# Nanobody swaps against a Chloroflexota protein-tyrosine-phosphatase

The target was a protein-tyrosine-phosphatase from Chloroflexota.

Target sequence: MIRVLFVCLGNICRSPMAEAVFQHLVNEAGLSDQIVVDSAGTGGWHIGERAHSGTLRELAKHNIPYDGRARQLARADFENFDYILTMDYDNLETVQSRQPKDTQPVIKPFLEYANGVVDKEVPDPYYTGGFDYVYKLIENASHGLLKAIREEHGL

Starting nanobody, numbered sequentially along the chain: EVQLVESGGGTVQPGGSLRLSCEVSGTFFIIMFGGWDRQAPGKQRELVATISEDGSTKYADSVKGRFAISRDKDKNTVYLEMNNLKPEDTAVYYCDVAYLSASGRDLKGSWGQGTQVTVSS

Folding the sequences together gives this model.
């Protein structure tokens, strides 16, 4: 069982979208029994809230459902997940600062799995919008991530 | 970029009160969310309280009715009033904020260094 966690600041815009898109790709590949997908936020301000309406509308355009609720990154996540993938470098720094010494998840920016893009971070659409562009980046990186996981784990 | 300075921690007896302050300085447009987390030795960091730009608040169940979060927008300061303190409230308390950068386009998070609260029996 391979466990993948997407992390952004608030767990209402970027990381829920990444969770939904990646879960969709996992399901289409017939790997839902082998890969577990989740998301969390570095901050706790939105705990219990649904994903941002912009995220839900963008996912709906692609027929991807999402019914998750925001939660905060926990210490147990470093023990339970094989991949902890961050939307931006601020997320990465925070995740790394909270990592217990005796844990070994792959912690890196999500867009390292992207192909053919110059972007190094997934922009936060909370105030400026651009959920469609965020979706394109996430979809691209999700394909790369799935390929990398399949190669690394013989799936 | 912002700096967070927590103050007001210390040692109190059970039933006592403390007021934590978190002053936010640096370059930013507006603070959208303020909050306090805590971490006791050997435990996970947990949310204590949050306050949004519009004044809405959330509290952990373990502190409801005893703690009150507030903010002073003019001083860019977030407060945590802690009443009826119990030994299980002993922890390092961290201030946190989500803020819009000076451009008004980027939502960023920042955390303080923490202040110790000890409730000794």

All structures and outcomes below were predicted by computation, and none was measured experimentally.

## The binder's CDR loops

With Ile30Arg in CDR1 and Ser101Pro in CDR3, the predicted affinity of the binder for the target rose. Neither position held a steady contact before or after. Elsewhere, binder Asp106 began to pack on target Asp124, while binder Gln44 and Leu107 left target Arg75 and Leu9, respectively. These shifts did not clearly explain the gain, and neither swap could be credited alone. Both were kept in the template, the best design so far and the basis for the next step.

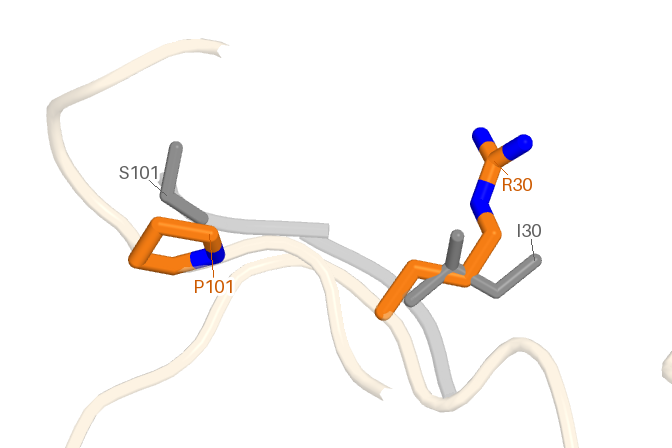
Ile30Arg and Ser101Pro, with old side chains in gray and new ones in orange; target residues, blue in the close-ups, are too distant to be drawn here. Throughout, dashed lines are the polar contacts of just the one model drawn; some don't hold up in repeat predictions, and the text doesn't count them.

Relative to the template, Phe33Leu in CDR1 and Val97Leu in CDR3 seemed to disfavor complex formation in the model. Binder Phe33 had packed on target Trp45, His46 and Tyr126, but leucine did not reach Tyr126. Position 97 only grazed Trp45 either way. Binder Leu107 regained target Leu9, but binder Lys58 and Trp111 lost contacts with Trp45, and binder Arg105 left target Thr128. A broad ring at position 33 may suit this aromatic patch better, although the swaps were not separated. Both were dropped.

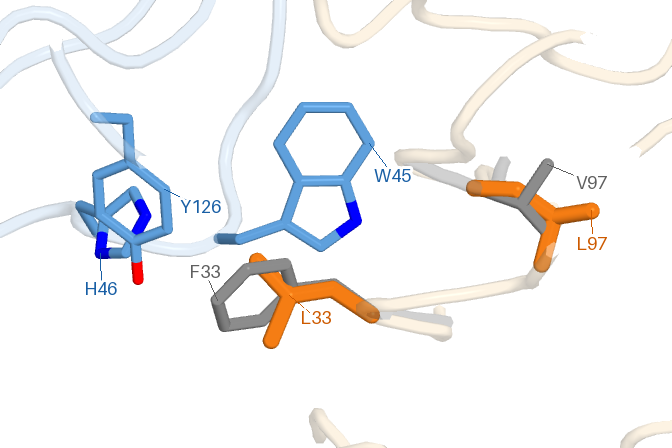
Phe33Leu and Val97Leu with target Trp45, His46 and Tyr126.

Swapping in Thr50Ser in CDR2 and Leu107Phe in CDR3 was predicted to give an about equally good binder. Serine still packed on target Trp45, and phenylalanine on target Tyr126 and Tyr127. Binder Lys108 traded its salt bridge with target Asp90 for packing, and the backbone of binder Gly109 gained a hydrogen bond to the same aspartate. The main contacts apparently tolerated these changes in size, and the template stayed as it was.

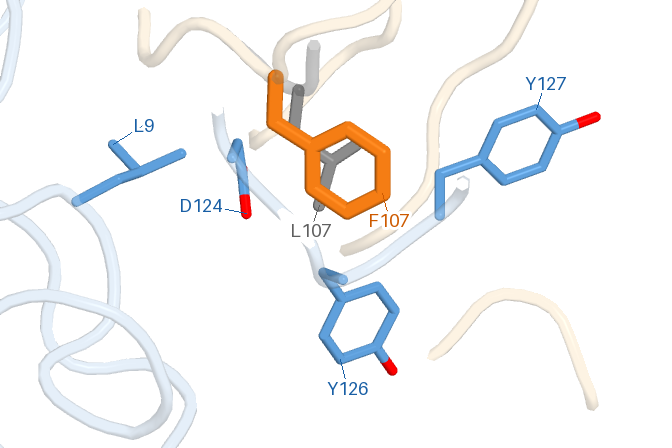
Leu107Phe with target Leu9, Asp124, Tyr126 and Tyr127.

For Gly35Asn in CDR1 and Lys108Gln in CDR3, the prediction was sharply reduced binding. No reliable complex was obtained, so the new contacts were unknown. Binder Gly35 had lightly touched target Trp45, and binder Lys108 had formed the salt bridge with target Asp90. Either crowding or the lost charge could have contributed, though the previous step had given up that salt bridge at no evident cost. Neither swap was kept.

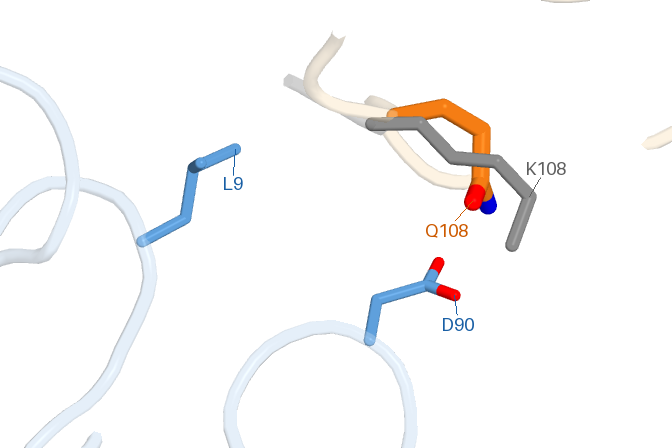
Lys108Gln with target Leu9 and Asp90.

With Met32Leu in CDR1 and Leu107Ile in CDR3, the computed affinity stayed about where it was. Leucine packed on target Tyr127 as methionine had. Isoleucine retained target Tyr126 and Tyr127, reached target Leu9, and formed a hydrogen bond from its backbone to target Asp124. The extra contacts brought no net benefit, and these similar hydrophobic side chains were not adopted.

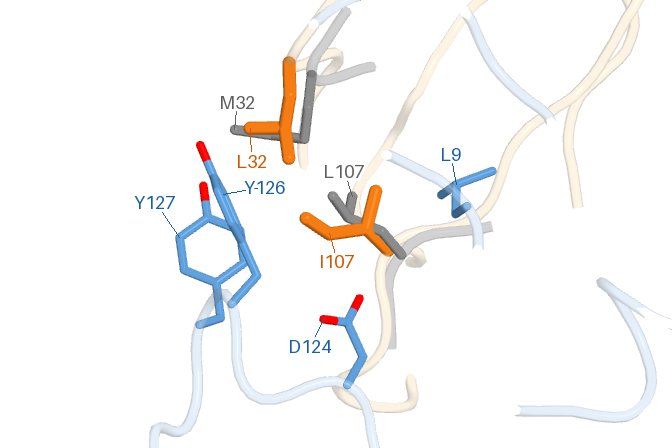
Leu107Ile and Met32Leu with target Leu9, Asp124, Tyr126 and Tyr127.

Ser56Arg in CDR2 appeared to leave modelled complex formation essentially unaffected. Neither side chain made a lasting contact with the target, so the added positive charge presumably had no partner. The template kept its serine.

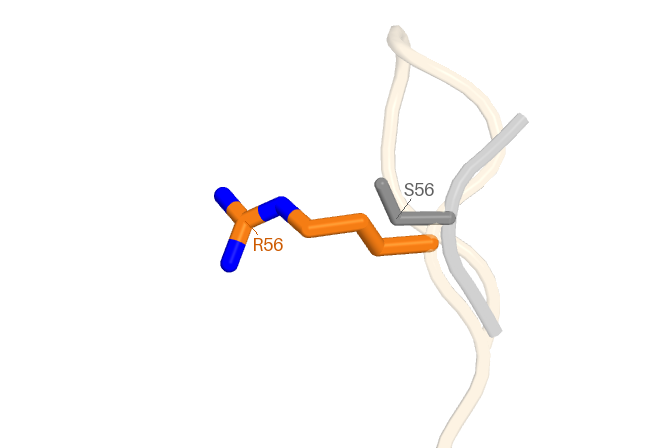
Ser56Arg, with no target residue near enough to be drawn.

## Binder glycines beside target Trp45

Swapping in Gly35Leu in CDR1 was predicted to make a much weaker binder. Where glycine had barely met target Trp45, leucine packed on both it and target Gly44, and the surrounding contacts changed. Binder Thr50 stopped packing on Trp45, and binder Lys58 lost its hydrogen bond to that residue's backbone. Binder Asp96 now bonded to Trp45 through its own backbone instead of its side chain, while binder Glu53 gained a hydrogen bond to target Tyr127.

The likely reading was that glycine left room for the tryptophan, and a side chain there unseated it. This would also fit the earlier result with asparagine. The swap was discarded.

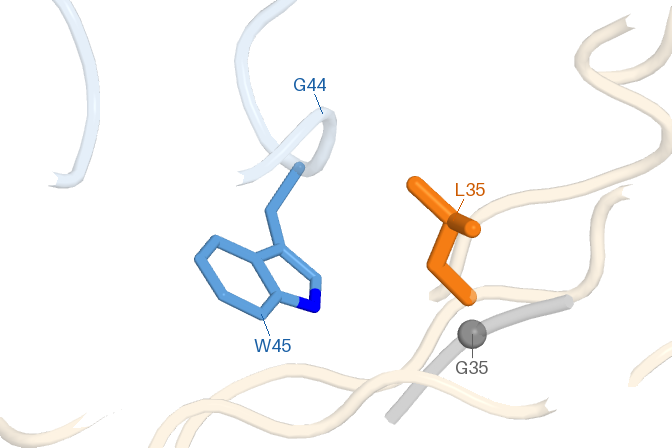
Gly35Leu with target Gly44 and Trp45.

For Gly109Asp in CDR3, the prediction was a large drop in binding. The glycine had made glancing contact with target Leu9 and Trp45, and the variant yielded no trustworthy binding geometry. A charged side chain was probably hard to fit against these largely nonpolar neighbors, or the loop may have needed glycine's backbone freedom. Gly109 was retained.

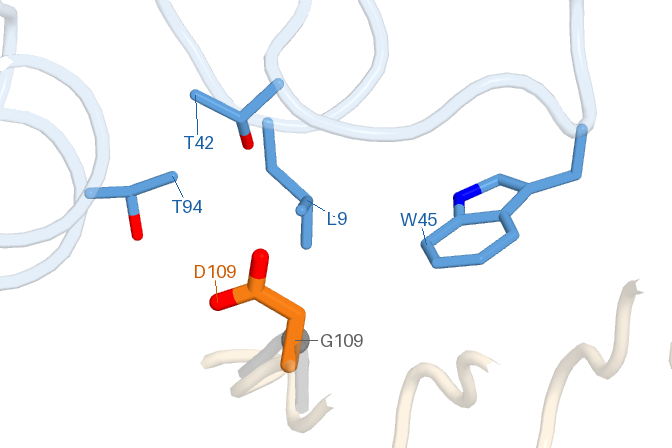
Gly109Asp with target Leu9, Thr42, Trp45 and Thr94.

## The target loop from Pro123 to Gly129

With Arg105Lys and Asp106Thr in CDR3, the predicted affinity hardly moved. Lysine packed on target Thr128 as arginine had. Threonine still packed on target Asp124 but lacked the aspartate's hydrogen bond to that residue's backbone. Binder Glu53 gained a hydrogen bond to target Tyr127, which may have offset the loss. The template was unchanged.

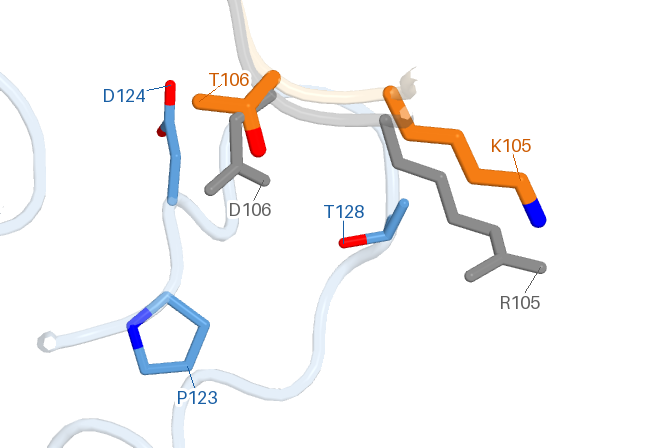
Asp106Thr and Arg105Lys with target Pro123, Asp124 and Thr128.

Relative to the template, Gly34Lys in CDR1 and Asp106Leu in CDR3 seemed to strongly disfavor the modelled complex. No dependable pose emerged. Binder Gly34 had lain just against target Trp45, where a long, charged side chain might not fit. Leucine, for its part, had no polar group to replace the hydrogen bond from binder Asp106 to the backbone of target Asp124. The two effects could not be separated, and both swaps were dropped.

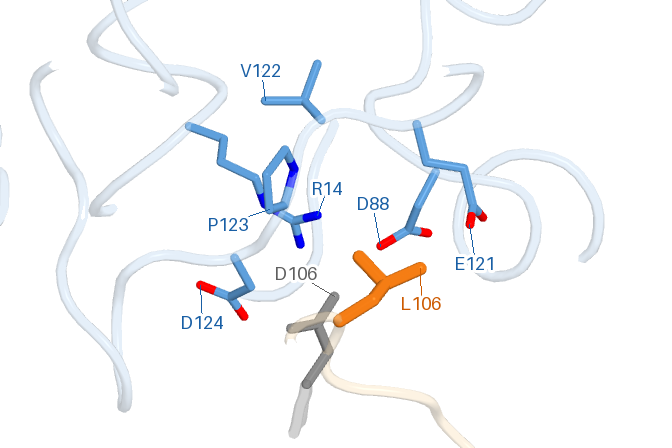
Asp106Leu with target Arg14, Asp88, Glu121, Val122, Pro123 and Asp124.

Swapping in Asp106Asn alone was predicted to give a stronger binder. Asparagine kept the packing and backbone hydrogen bond with target Asp124, and added packing on target Pro123 and a hydrogen bond to target Asp88. The backbone of binder Leu107 also bonded to Asp124. Meanwhile, binder Met32 and Leu107 stopped packing on target Tyr127, and the salt bridge from binder Lys108 to target Asp90 gave way to packing.

An amide plausibly suited this acidic site because it removed a negative charge while supplying a hydrogen-bond donor. Threonine and leucine were also uncharged, but neither offered that amide. Asn106 entered the template.

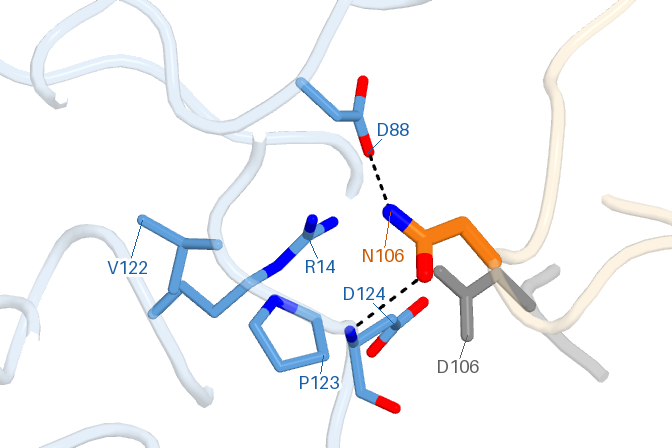
Asp106Asn with target Arg14, Asp88, Val122, Pro123 and Asp124.

For Phe29Ser and Met32Ala in CDR1, the prediction was enhanced binding. Phenylalanine had only brushed target Tyr127, and serine made no steady contact. Methionine had been packing on target Tyr126, whereas alanine packed on Tyr127. Binder Arg30 now also packed on Tyr127, binder Glu53 formed a hydrogen bond to it, and binder Arg105 reached target Pro123. Trimming the bulky side chains may have let CDR1 settle around Tyr127, though neither swap was examined alone. Both were carried forward.

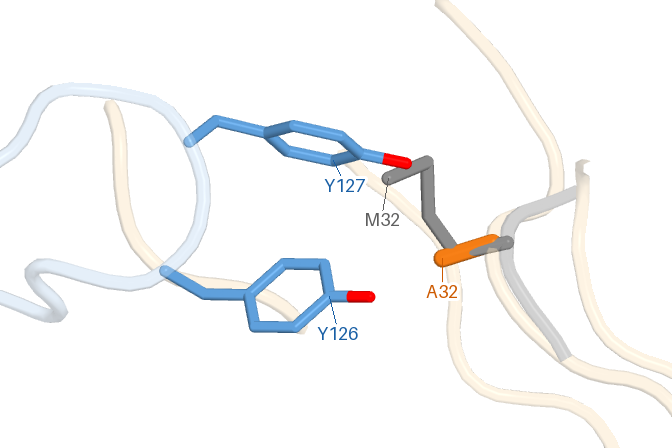
Met32Ala with target Tyr126 and Tyr127.

With Arg105Tyr and Leu107Tyr in CDR3, the computed affinity fell steeply. In this template, binder Arg105 packed on target Pro123 and Thr128, and formed hydrogen bonds to Thr128 and to the backbones of target Asp124 and Gly129. Tyrosine there only skimmed Asp124 and Thr128. At position 107, tyrosine reproduced the contacts of leucine. This pointed to position 105 as the likelier cause, with a rigid ring unable to replace a long, flexible hydrogen-bond donor. The pair was discarded.

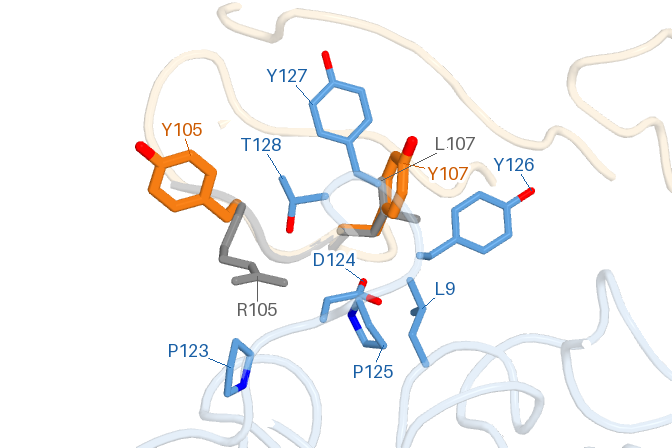
Leu107Tyr and Arg105Tyr with target Leu9 and the stretch from Pro123 to Thr128.

## Binder positions near target Tyr127 and Trp45

Relative to the template, Arg30Trp in CDR1 and Val97Lys in CDR3 were predicted to strongly disfavor complex formation. Binder Arg30 had packed on target Tyr127, and binder Val97 had marginal contact with target Trp45. The variant could not be placed on the target with confidence, leaving no new contacts to explain the loss. Neither swap was kept.

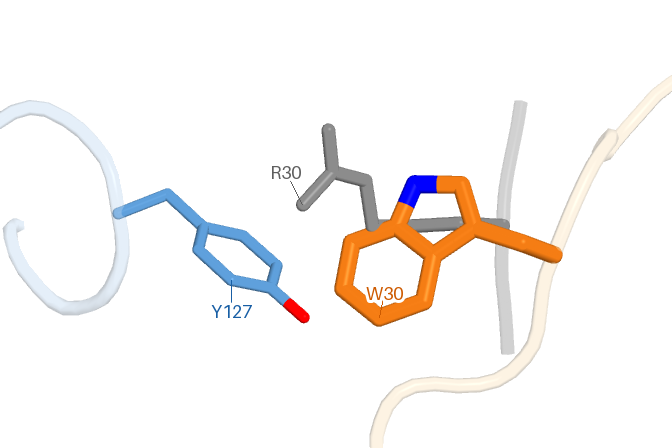
Arg30Trp with target Tyr127, the variant being laid onto the earlier design's pose.

Swapping in Val97Ile was predicted to leave the binder about as good as before. Like valine, isoleucine scarcely touched target Trp45. Both are hydrophobic and beta-branched, and the extra carbon apparently added nothing useful. Valine remained in the template.

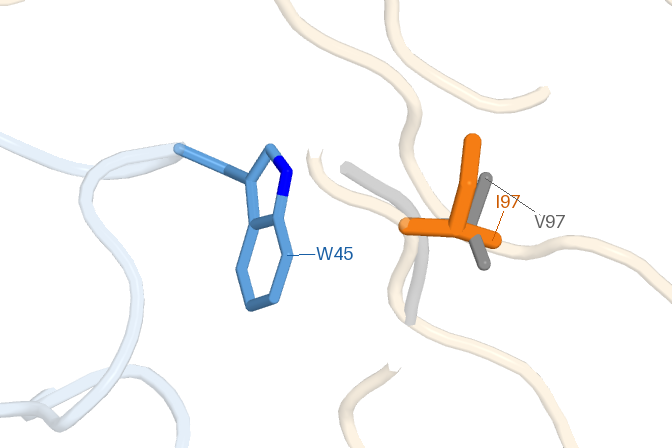
Val97Ile with target Trp45.

For Leu107Ile and Gly109Lys in CDR3, the prediction was greatly reduced binding. Isoleucine kept the leucine's contacts and added target Leu9, as it had earlier without apparent harm. Lysine preserved the backbone hydrogen bond to target Asp90 and packed on target Leu9, Thr42 and Trp45, but it brought a positive charge close to target Arg98. Binder Trp111 lost its packing on target Thr42 and Thr94, while binder Gly34 and Gln44 gained contacts with target Trp45 and Arg75, respectively.

Position 109 was the likelier source of the loss. Because aspartate had also fared badly there, lack of room was a better common explanation than the sign of the charge. Both swaps were dropped.

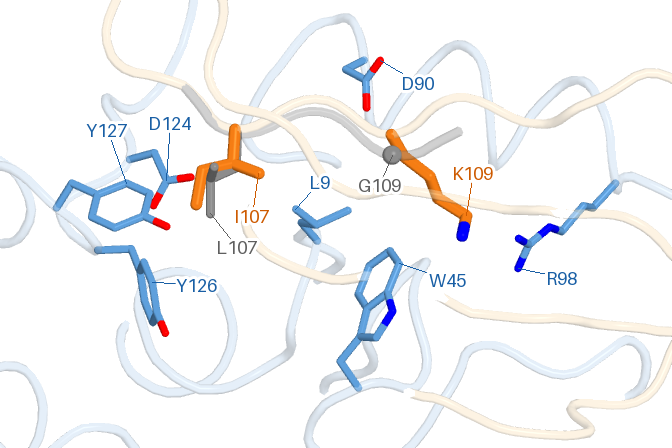
Leu107Ile and Gly109Lys with target Leu9, Trp45, Asp90, Arg98, Asp124, Tyr126 and Tyr127.

With Arg30His and Val97Lys, the predicted affinity fell sharply. Again there was no credible complex in which to follow the former contacts with target Tyr127 and Trp45. Both variants carrying Lys97 had behaved this way, suggesting that a charge was poorly tolerated at this hydrophobic position. Both had also lost Arg30, however, so the cause remained unresolved. The template was retained.

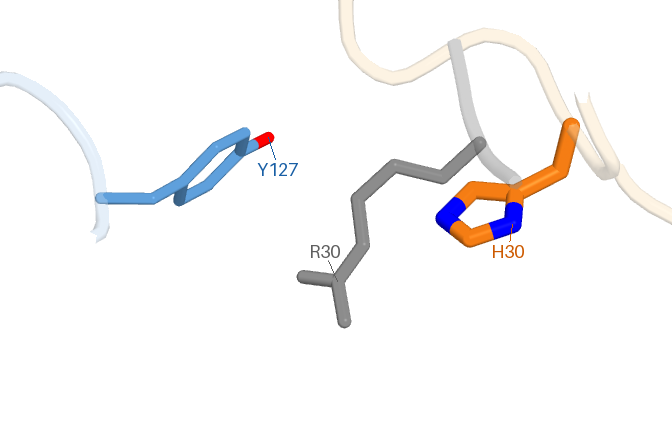
Arg30His with target Tyr127, shown with the variant superposed on the earlier design's pose.

## The complex as a whole

The best design carried Phe29Ser, Ile30Arg, Met32Ala, Ser101Pro and Asp106Asn. It was predicted to bind far better than the starting nanobody, and its interface was modelled with confidence.

Final sequence: EVQLVESGGGTVQPGGSLRLSCEVSGTFSRIAFGGWDRQAPGKQRELVATISEDGSTKYADSVKGRFAISRDKDKNTVYLEMNNLKPEDTAVYYCDVAYLPASGRNLKGSWGQGTQVTVSS

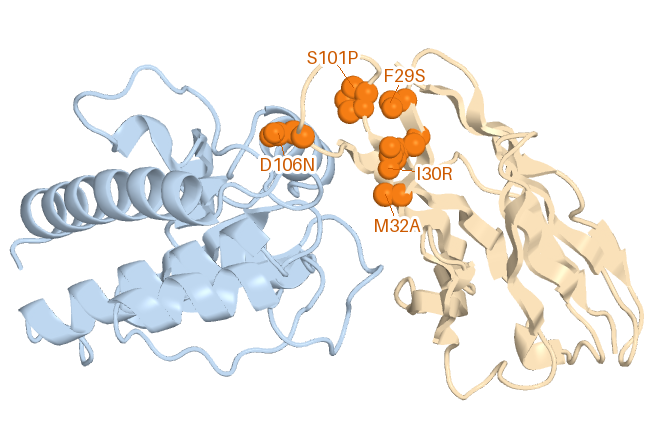
The whole final complex, with the target in pale blue, the binder in pale orange and the side chains that differ from the start as orange spheres.

Around target Trp45, the predictions favored a close fit made by binder Phe33, Thr50, Asp96, Ala98 and Trp111. Binder Asp96 and Lys58 supplied hydrogen bonds, and Lys58 also formed a salt bridge with target Glu49. The preferred side chains here were an aromatic ring at binder position 33, a small one at 50, and valine or isoleucine at 97.

Along the target loop from Pro123 to Gly129, they favored a long, basic side chain at binder position 105, a neutral amide at 106 that reached target Asp88, and a hydrophobic residue at 107. Target Tyr127 was best accommodated by binder Arg30, Ala32, Glu53 and Leu100, with a small residue at 29. The salt bridge to target Asp90 appeared dispensable.

The clearest changes to avoid were side chains added at binder Gly35 or Gly109, even where they made new contacts. Lysine at 34 or 97 and tyrosine at 105 were also disfavored by the predictions, although each was seen only alongside another swap.